# Reading the surface of a Pseudonocardia EVE domain

The surface covered by this 90-residue minibinder was made mostly of loops, bordered by short stretches of strand and helix, and it mixed nonpolar patches with several arginines. It belonged to an EVE domain-containing protein from Pseudonocardia. All structures and binding effects described here, however plausible, were computed rather than measured.

Target sequence: MTSGRWVWTSRPGAEAELGIGERSWCCSPATRAGDVGVVYRSRERKDVSHLVAVRSDADLTGDRPACLVRVVARFPEPLPLARMRADPVLQLWPALRACFVQRCSPVPDAVWARLCELLPIDALDDE

Starting binder sequence: QERITINATATYDATSGILTARKGNFSLEFDLRKGVVTVEFNGRTWTFKSDDGDLEPDEDNEDADIFFNFDKRTVQLWAKDIVLIVKYSV

Folding the sequences together gives this model.
Amino acid sequence: MTSGRWVWTSRPGAEAELGIGERSWCCSPATRAGDVGVVYRSRERKDVSHLVAVRSDADLTGDRPACLVRVVARFPEPLPLARMRADPVLQLWPALRACFVQRCSPVPDAVWARLCELLPIDALDDE
Amino acid sequence: QERITINATATYDATSGILTARKGNFSLEFDLRKGVVTVEFNGRTWTFKSDDGDLEPDEDNEDADIFFNFDKRTVQLWAKDIVLIVKYSV
């Protein structure tokens, strides 16, 4: 059974939501406990900056799908959009090509594997 | 909250980067390069604009969210009073 992989898009000015710890985020309705993800910070940062762990399945009973996440870590060197656009694998990532318009979107396996090569995801996701 | 399932017909124009999906009173247009999604259903319109897109951000639908899965060819729009659960075929 393979855990889902997600990217959350953080809007400008929402940096308070990125502190280490647990919180509830709007998520994809397909999100499940044990999934993992990263945060893309939109302008003016434009980088992949944080690792998150999904702590609950999406709760579909409210106005929005929502799940508990734990912000695990901020990457020591966030991955800039310009580097992702130049990368032969990441440039094909649908969420990137769509300007990260969705609040939460899936990360394809090939993209996740490449992110793990460029960011210390495996080392930081050590629970 | 009313949940509505829609089976739509879609086209993707790789030259323009525009995905469109339609069924009856439902339509969706996703301009991937501009990062703009427009959804119309029964006279209502929702617009979602990327903060990183080519257009300057203005007010969009803060009371709704949209969730695409391109591999499964699904999209869900979630608002307070309605959820549109769309499957599309090309």

In the starting model, binder F67 lay against target C26, C27, S28, P29 and P65, while binder W78 covered target L60, R64 and P65. Binder D65 formed salt bridges with target R64 and R103.

## The A98–V101 patch and the aromatic contacts

The first design combined F to Y at position 30 with A to Y at position 64, and was a much poorer predicted binder than the start. Binder F30 had rested on target A98 and V101; tyrosine kept only A98, perhaps because its hydroxyl suited this nonpolar patch less well. Position 64 still only grazed target R64, which lost contacts with binder D63 and D65.

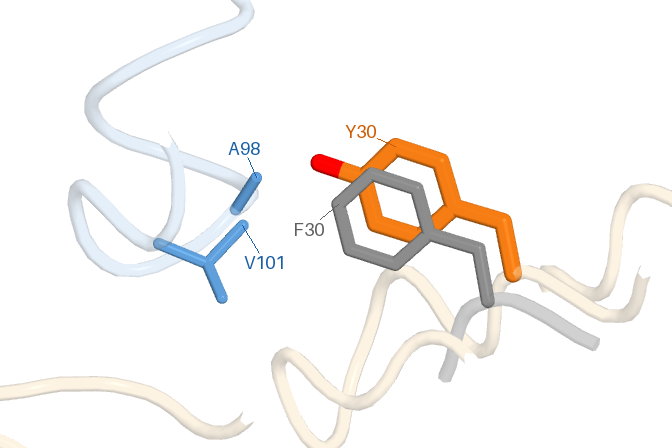
F to Y at position 30 beside target A98 and V101, with the old side chain gray, the new one orange and target residues blue. Dashes in these pictures mark polar contacts in a single prediction; the text follows the consensus of the predictions, so the two can differ.

G to W at position 35, A to E at position 64 and F to L at position 67 were together predicted to weaken binding greatly. No reliable placement of the binder emerged. Leucine may have covered too little of F67's broad site, but tryptophan could also have crowded the spot where glycine had skimmed target A98, C99 and V101.

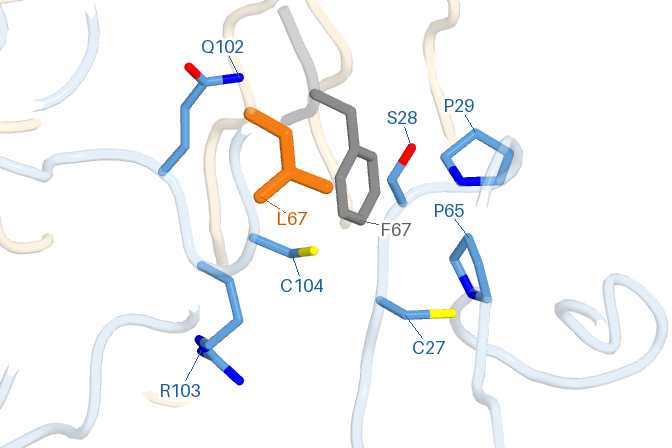
F to L at position 67, with target residues including C27, S28, P29 and P65.

Pairing D to E at position 63 with F to L at position 67 also underperformed badly in silico, leaving the binding geometry uncertain. Binder D63 had bonded to target R64 through its backbone, which glutamate could in principle do too, so suspicion fell on the lost aromatic ring.

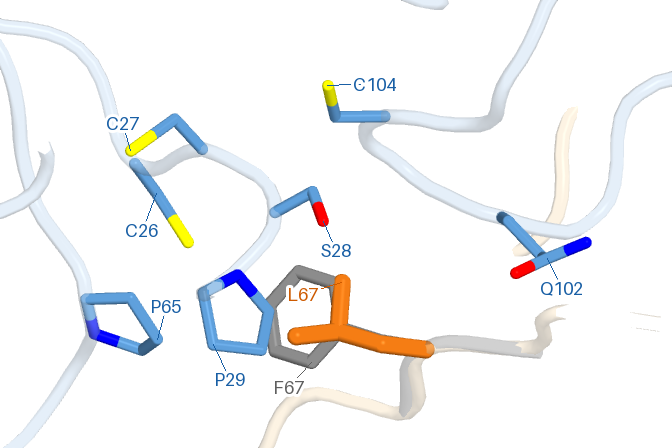
F to L at position 67, overlaid on the earlier pose near target C26, C27, S28, P29 and P65.

With F to E at position 30 and D to E at position 60, the modelled interface deteriorated. Binder E30 lost target V101 and only brushed A98, consistent with a charge being ill suited to nonpolar side chains. Position 60 lost its faint contact with target R11.

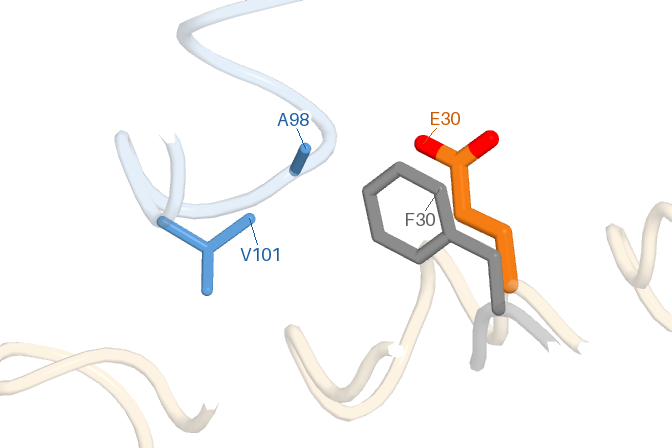
F to E at position 30, beside target A98 and V101.

D to E at position 60 alongside W to F at position 78 gave a far poorer predicted binder. The model could not settle on a docking position. Binder D60 had been peripheral, so the likelier cause was a ring too small to span target L60, R64 and P65.

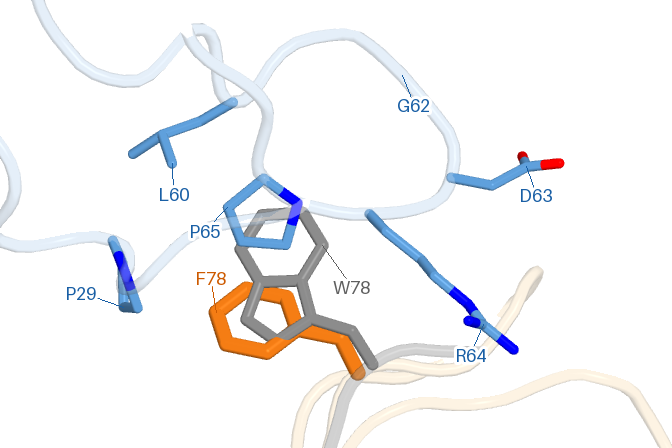
W to F at position 78, with target residues including L60, R64 and P65.

L to F at position 32 with N to S at position 61 underperformed in silico. Like leucine, phenylalanine only skirted target R97 and A98, and position 61 stayed clear of the target. Binder D52 gained a backbone hydrogen bond to target K46, but binder F30 and S50 both lost target V101, possibly the costlier change.

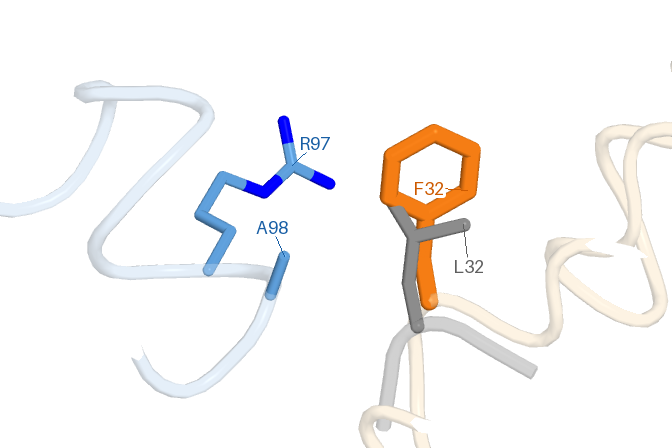
L to F at position 32, near target R97 and A98.

L to F at position 32 with V to I at position 37 was predicted to strengthen binding. Two marginal contacts became close ones: binder F32 settled against target A98, and binder I37 against V101. The larger nonpolar side chains probably filled spare room, although neither was tested alone. This became the best design so far, and both substitutions were carried forward.

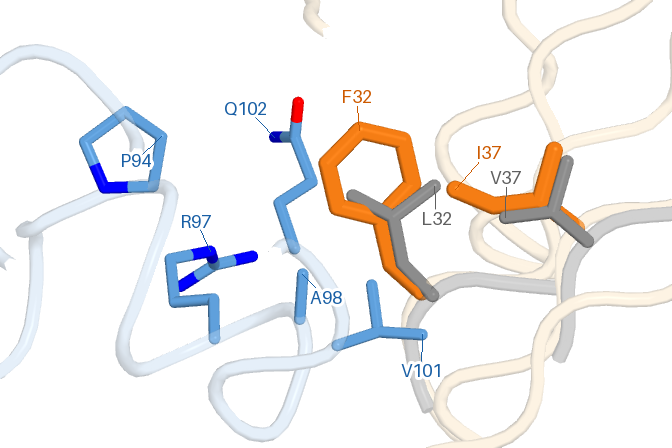
L to F at position 32 and V to I at position 37, near target R97, A98, V101 and Q102.

## Around C99, Y40 and the C26–P29 stretch

The modelled interface deteriorated sharply with F to Y at position 48 and S to Y at position 50, and no dependable complex was obtained. Binder F48 had only grazed target V101, but S50 had nestled against C99 and V101, hydrogen bonding to the C99 backbone. Tyrosine was probably too bulky to reproduce that close approach.

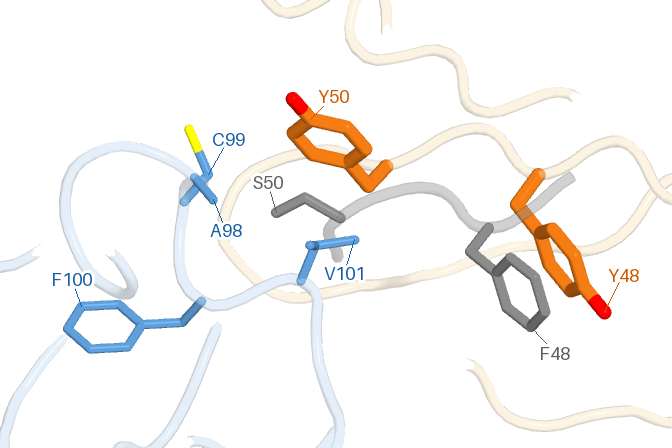
S to Y at position 50 and F to Y at position 48, near target A98, C99, F100 and V101.

D to L at position 52 and F to M at position 67 made a much poorer predicted binder, whose placement remained unresolved. Leucine could not supply D52's side-chain hydrogen bonding near target Y40 and R43, and flexible methionine lacked F67's flat face. Either loss could have mattered.

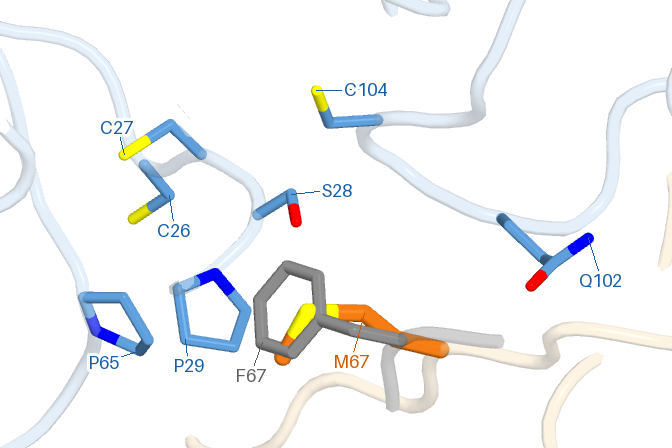
F to M at position 67, with target residues including C26, C27, S28, P29 and P65.

A design with D to L at position 52, N to D at position 69 and A to P at position 79 underperformed heavily in silico. Binder L52 touched target C99, abandoning the aspartate's contacts with Y40, S42, R43 and K46. Positions 69 and 79 remained marginal, though proline may have distorted its strand. Hydrogen bonds to target R43, D63 and R64 from other binder residues also disappeared.

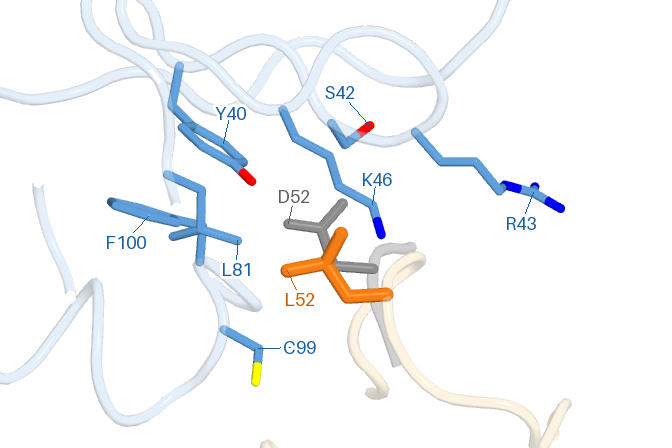
D to L at position 52, with target residues including Y40, S42, R43, K46 and C99.

## Q102 and the flanking arginines

K to I at position 49 with F to T at position 68 outperformed the best design so far in silico. Position 49 still only brushed target V101. Binder T68 kept the backbone hydrogen bond and close contact with target Q102 and added a second hydrogen bond, suggesting that a hydroxyl suited this amide better than a phenyl ring. Both substitutions were retained.

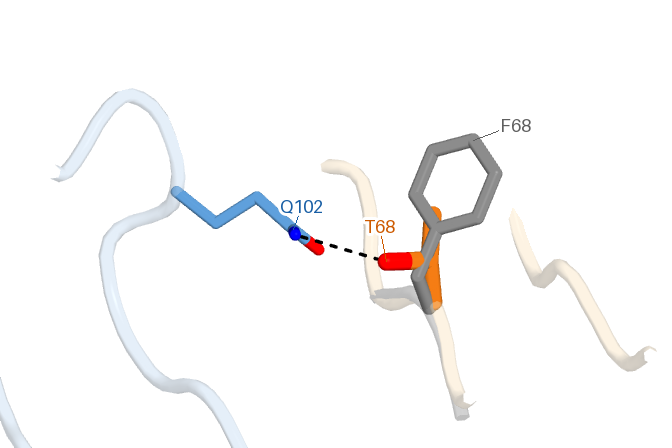
F to T at position 68, beside target Q102.

Predicted binding was essentially unchanged by R to Q at position 3, D to M at position 51 and D to Q at position 63, which were not kept. Binder M51 added contacts with target R11 and S42 to those with P12 and R43. This may have offset the hydrogen bonds lost from binder R3 to target L60 and from binder D63 to target R64.

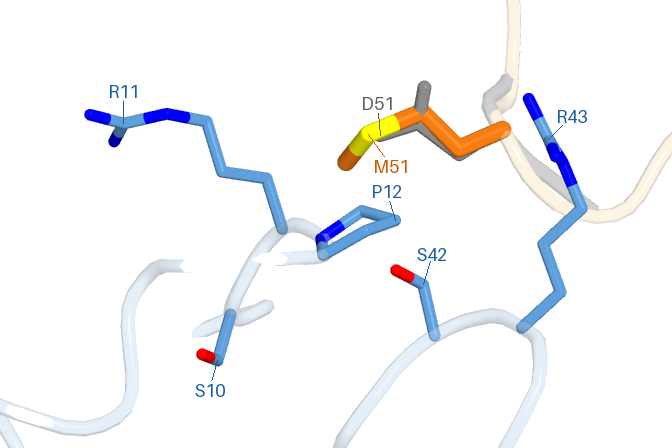
D to M at position 51, near target R11, P12, S42 and R43.

The modelled interface improved with G to D at position 17, V to A at position 36 and I to V at position 66. Binder D17 formed a salt bridge with target R97 where glycine had made no lasting contact, and binder Y12 gained a hydrogen bond to the same arginine. Binder V66 moved close against target Q102, while A36 just reached V101. These gains apparently outweighed losses at target C26, D63 and V101, and all three substitutions entered the best design so far.

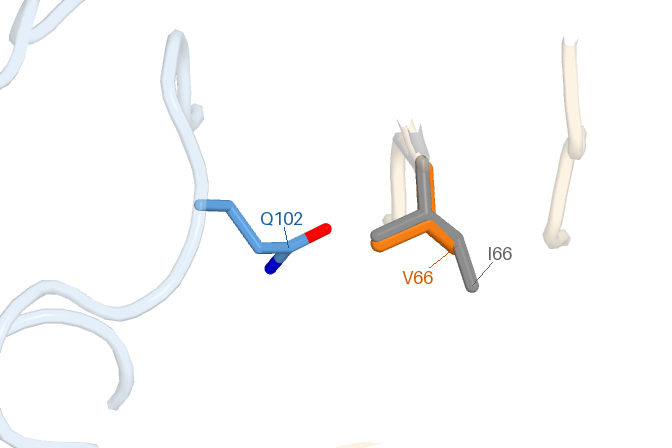
I to V at position 66, beside target Q102.

## The R11–R43 edge and the periphery

I to V at position 4, D to E at position 51 and E to K at position 59 were jointly predicted to weaken binding. Binder D51 had by then formed salt bridges with target R11 and R43, whereas E51 made no stable contact. Despite new bonds from binder D52 and D54, contacts with target Y40, R97 and A98 were lost, suggesting a shifted binder. Positions 4 and 59 stayed off the target, and the contacts did not reveal what caused the shift.

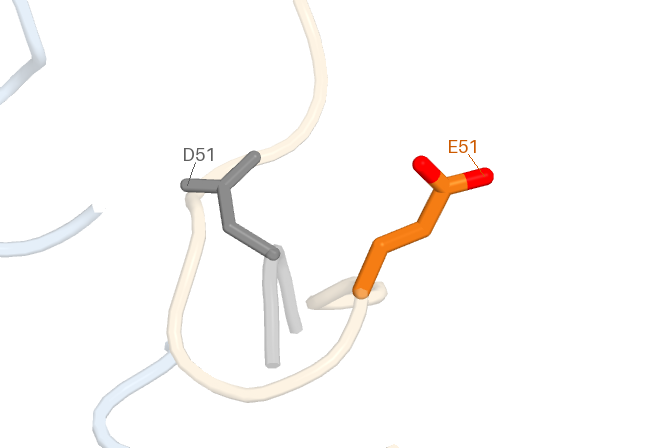
D to E at position 51, with the old binder overlaid on the new pose and no target residue near enough to draw.

D to E at position 51 with L to I at position 84 performed about equally to the best design so far in silico. Binder E51 lost the salt bridge to target R11 but held P12 and R43 and reached S42, so glutamate itself seemed tolerable. Position 84 lay away from the interface, and neither substitution was adopted.

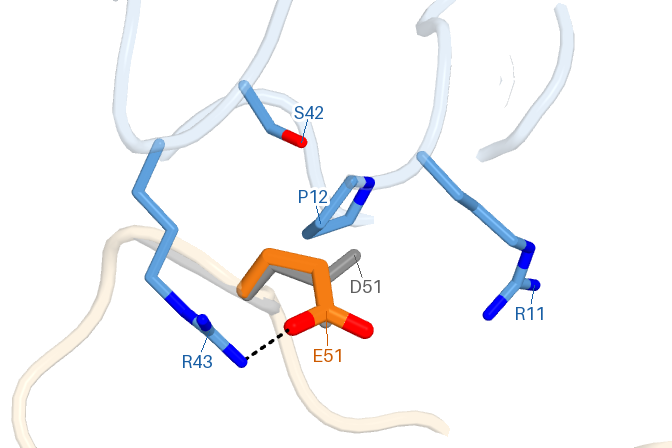
D to E at position 51, near target R11, P12, S42 and R43.

L to A at position 55 and S to T at position 89 left the modelled interface about as good as before, and were set aside. Neither position engaged the target before or after. Binder D51 lost its salt bridge to target R43 without evident cost.

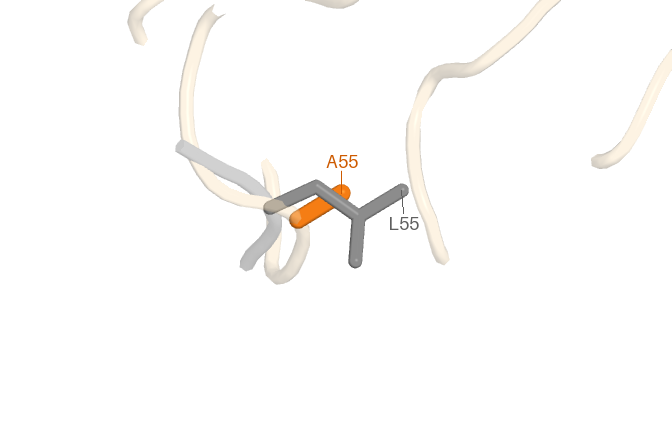
L to A at position 55, with no target residue near enough to draw.

Q to M at position 1 with D to E at position 51 made little difference to predicted binding and was not kept. Binder M1 replaced a hydrogen bond to the target D63 backbone with simple contact. Binder E51 again lost target R11, gained S42 and kept P12 and R43.

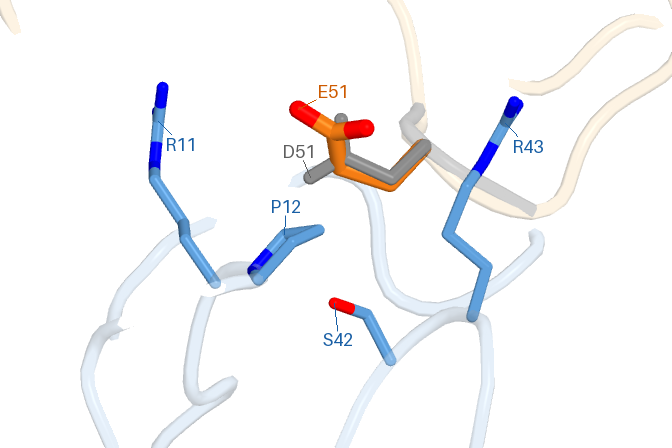
D to E at position 51, beside target R11, P12, S42 and R43.

## What the surface asked of a binder

The best design overall carried F32, I37, I49, T68, D17, A36 and V66. It was a far better predicted binder than the start, with a confidently modelled interface.

Final binder sequence: QERITINATATYDATSDILTARKGNFSLEFDFRKGAITVEFNGRTWTFISDDGDLEPDEDNEDADVFTNFDKRTVQLWAKDIVLIVKYSV

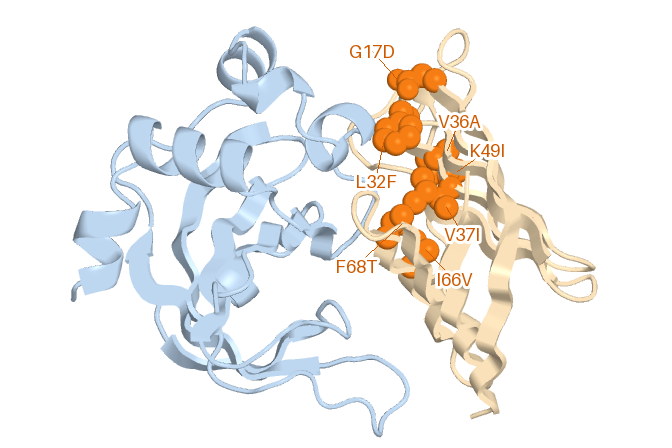
The final complex, with the target pale blue, the binder pale orange and side chains that differ from the start as orange spheres.

Although substitutions were always tested in groups, the predictions favored large aromatic residues at binder positions 67 and 78, F and W respectively, over the target's C26–P29 and L60–P65 stretches. They favored nonpolar F30, F32 and I37 against target A98 and V101, small S50 beside C99, and hydrogen-bonding T68 with compact V66 at Q102.

Around these, the preferred models placed acidic binder residues by polar and basic partners: D17 at target R97, D52 at Y40 and R43, and D65 at R64 and R103. Position 51 appeared more permissive, accepting methionine or glutamate in some combinations. The predictions argued against replacing F67 with an aliphatic side chain, shrinking W78, adding polarity at position 30, adding bulk at position 50 or making position 52 nonpolar.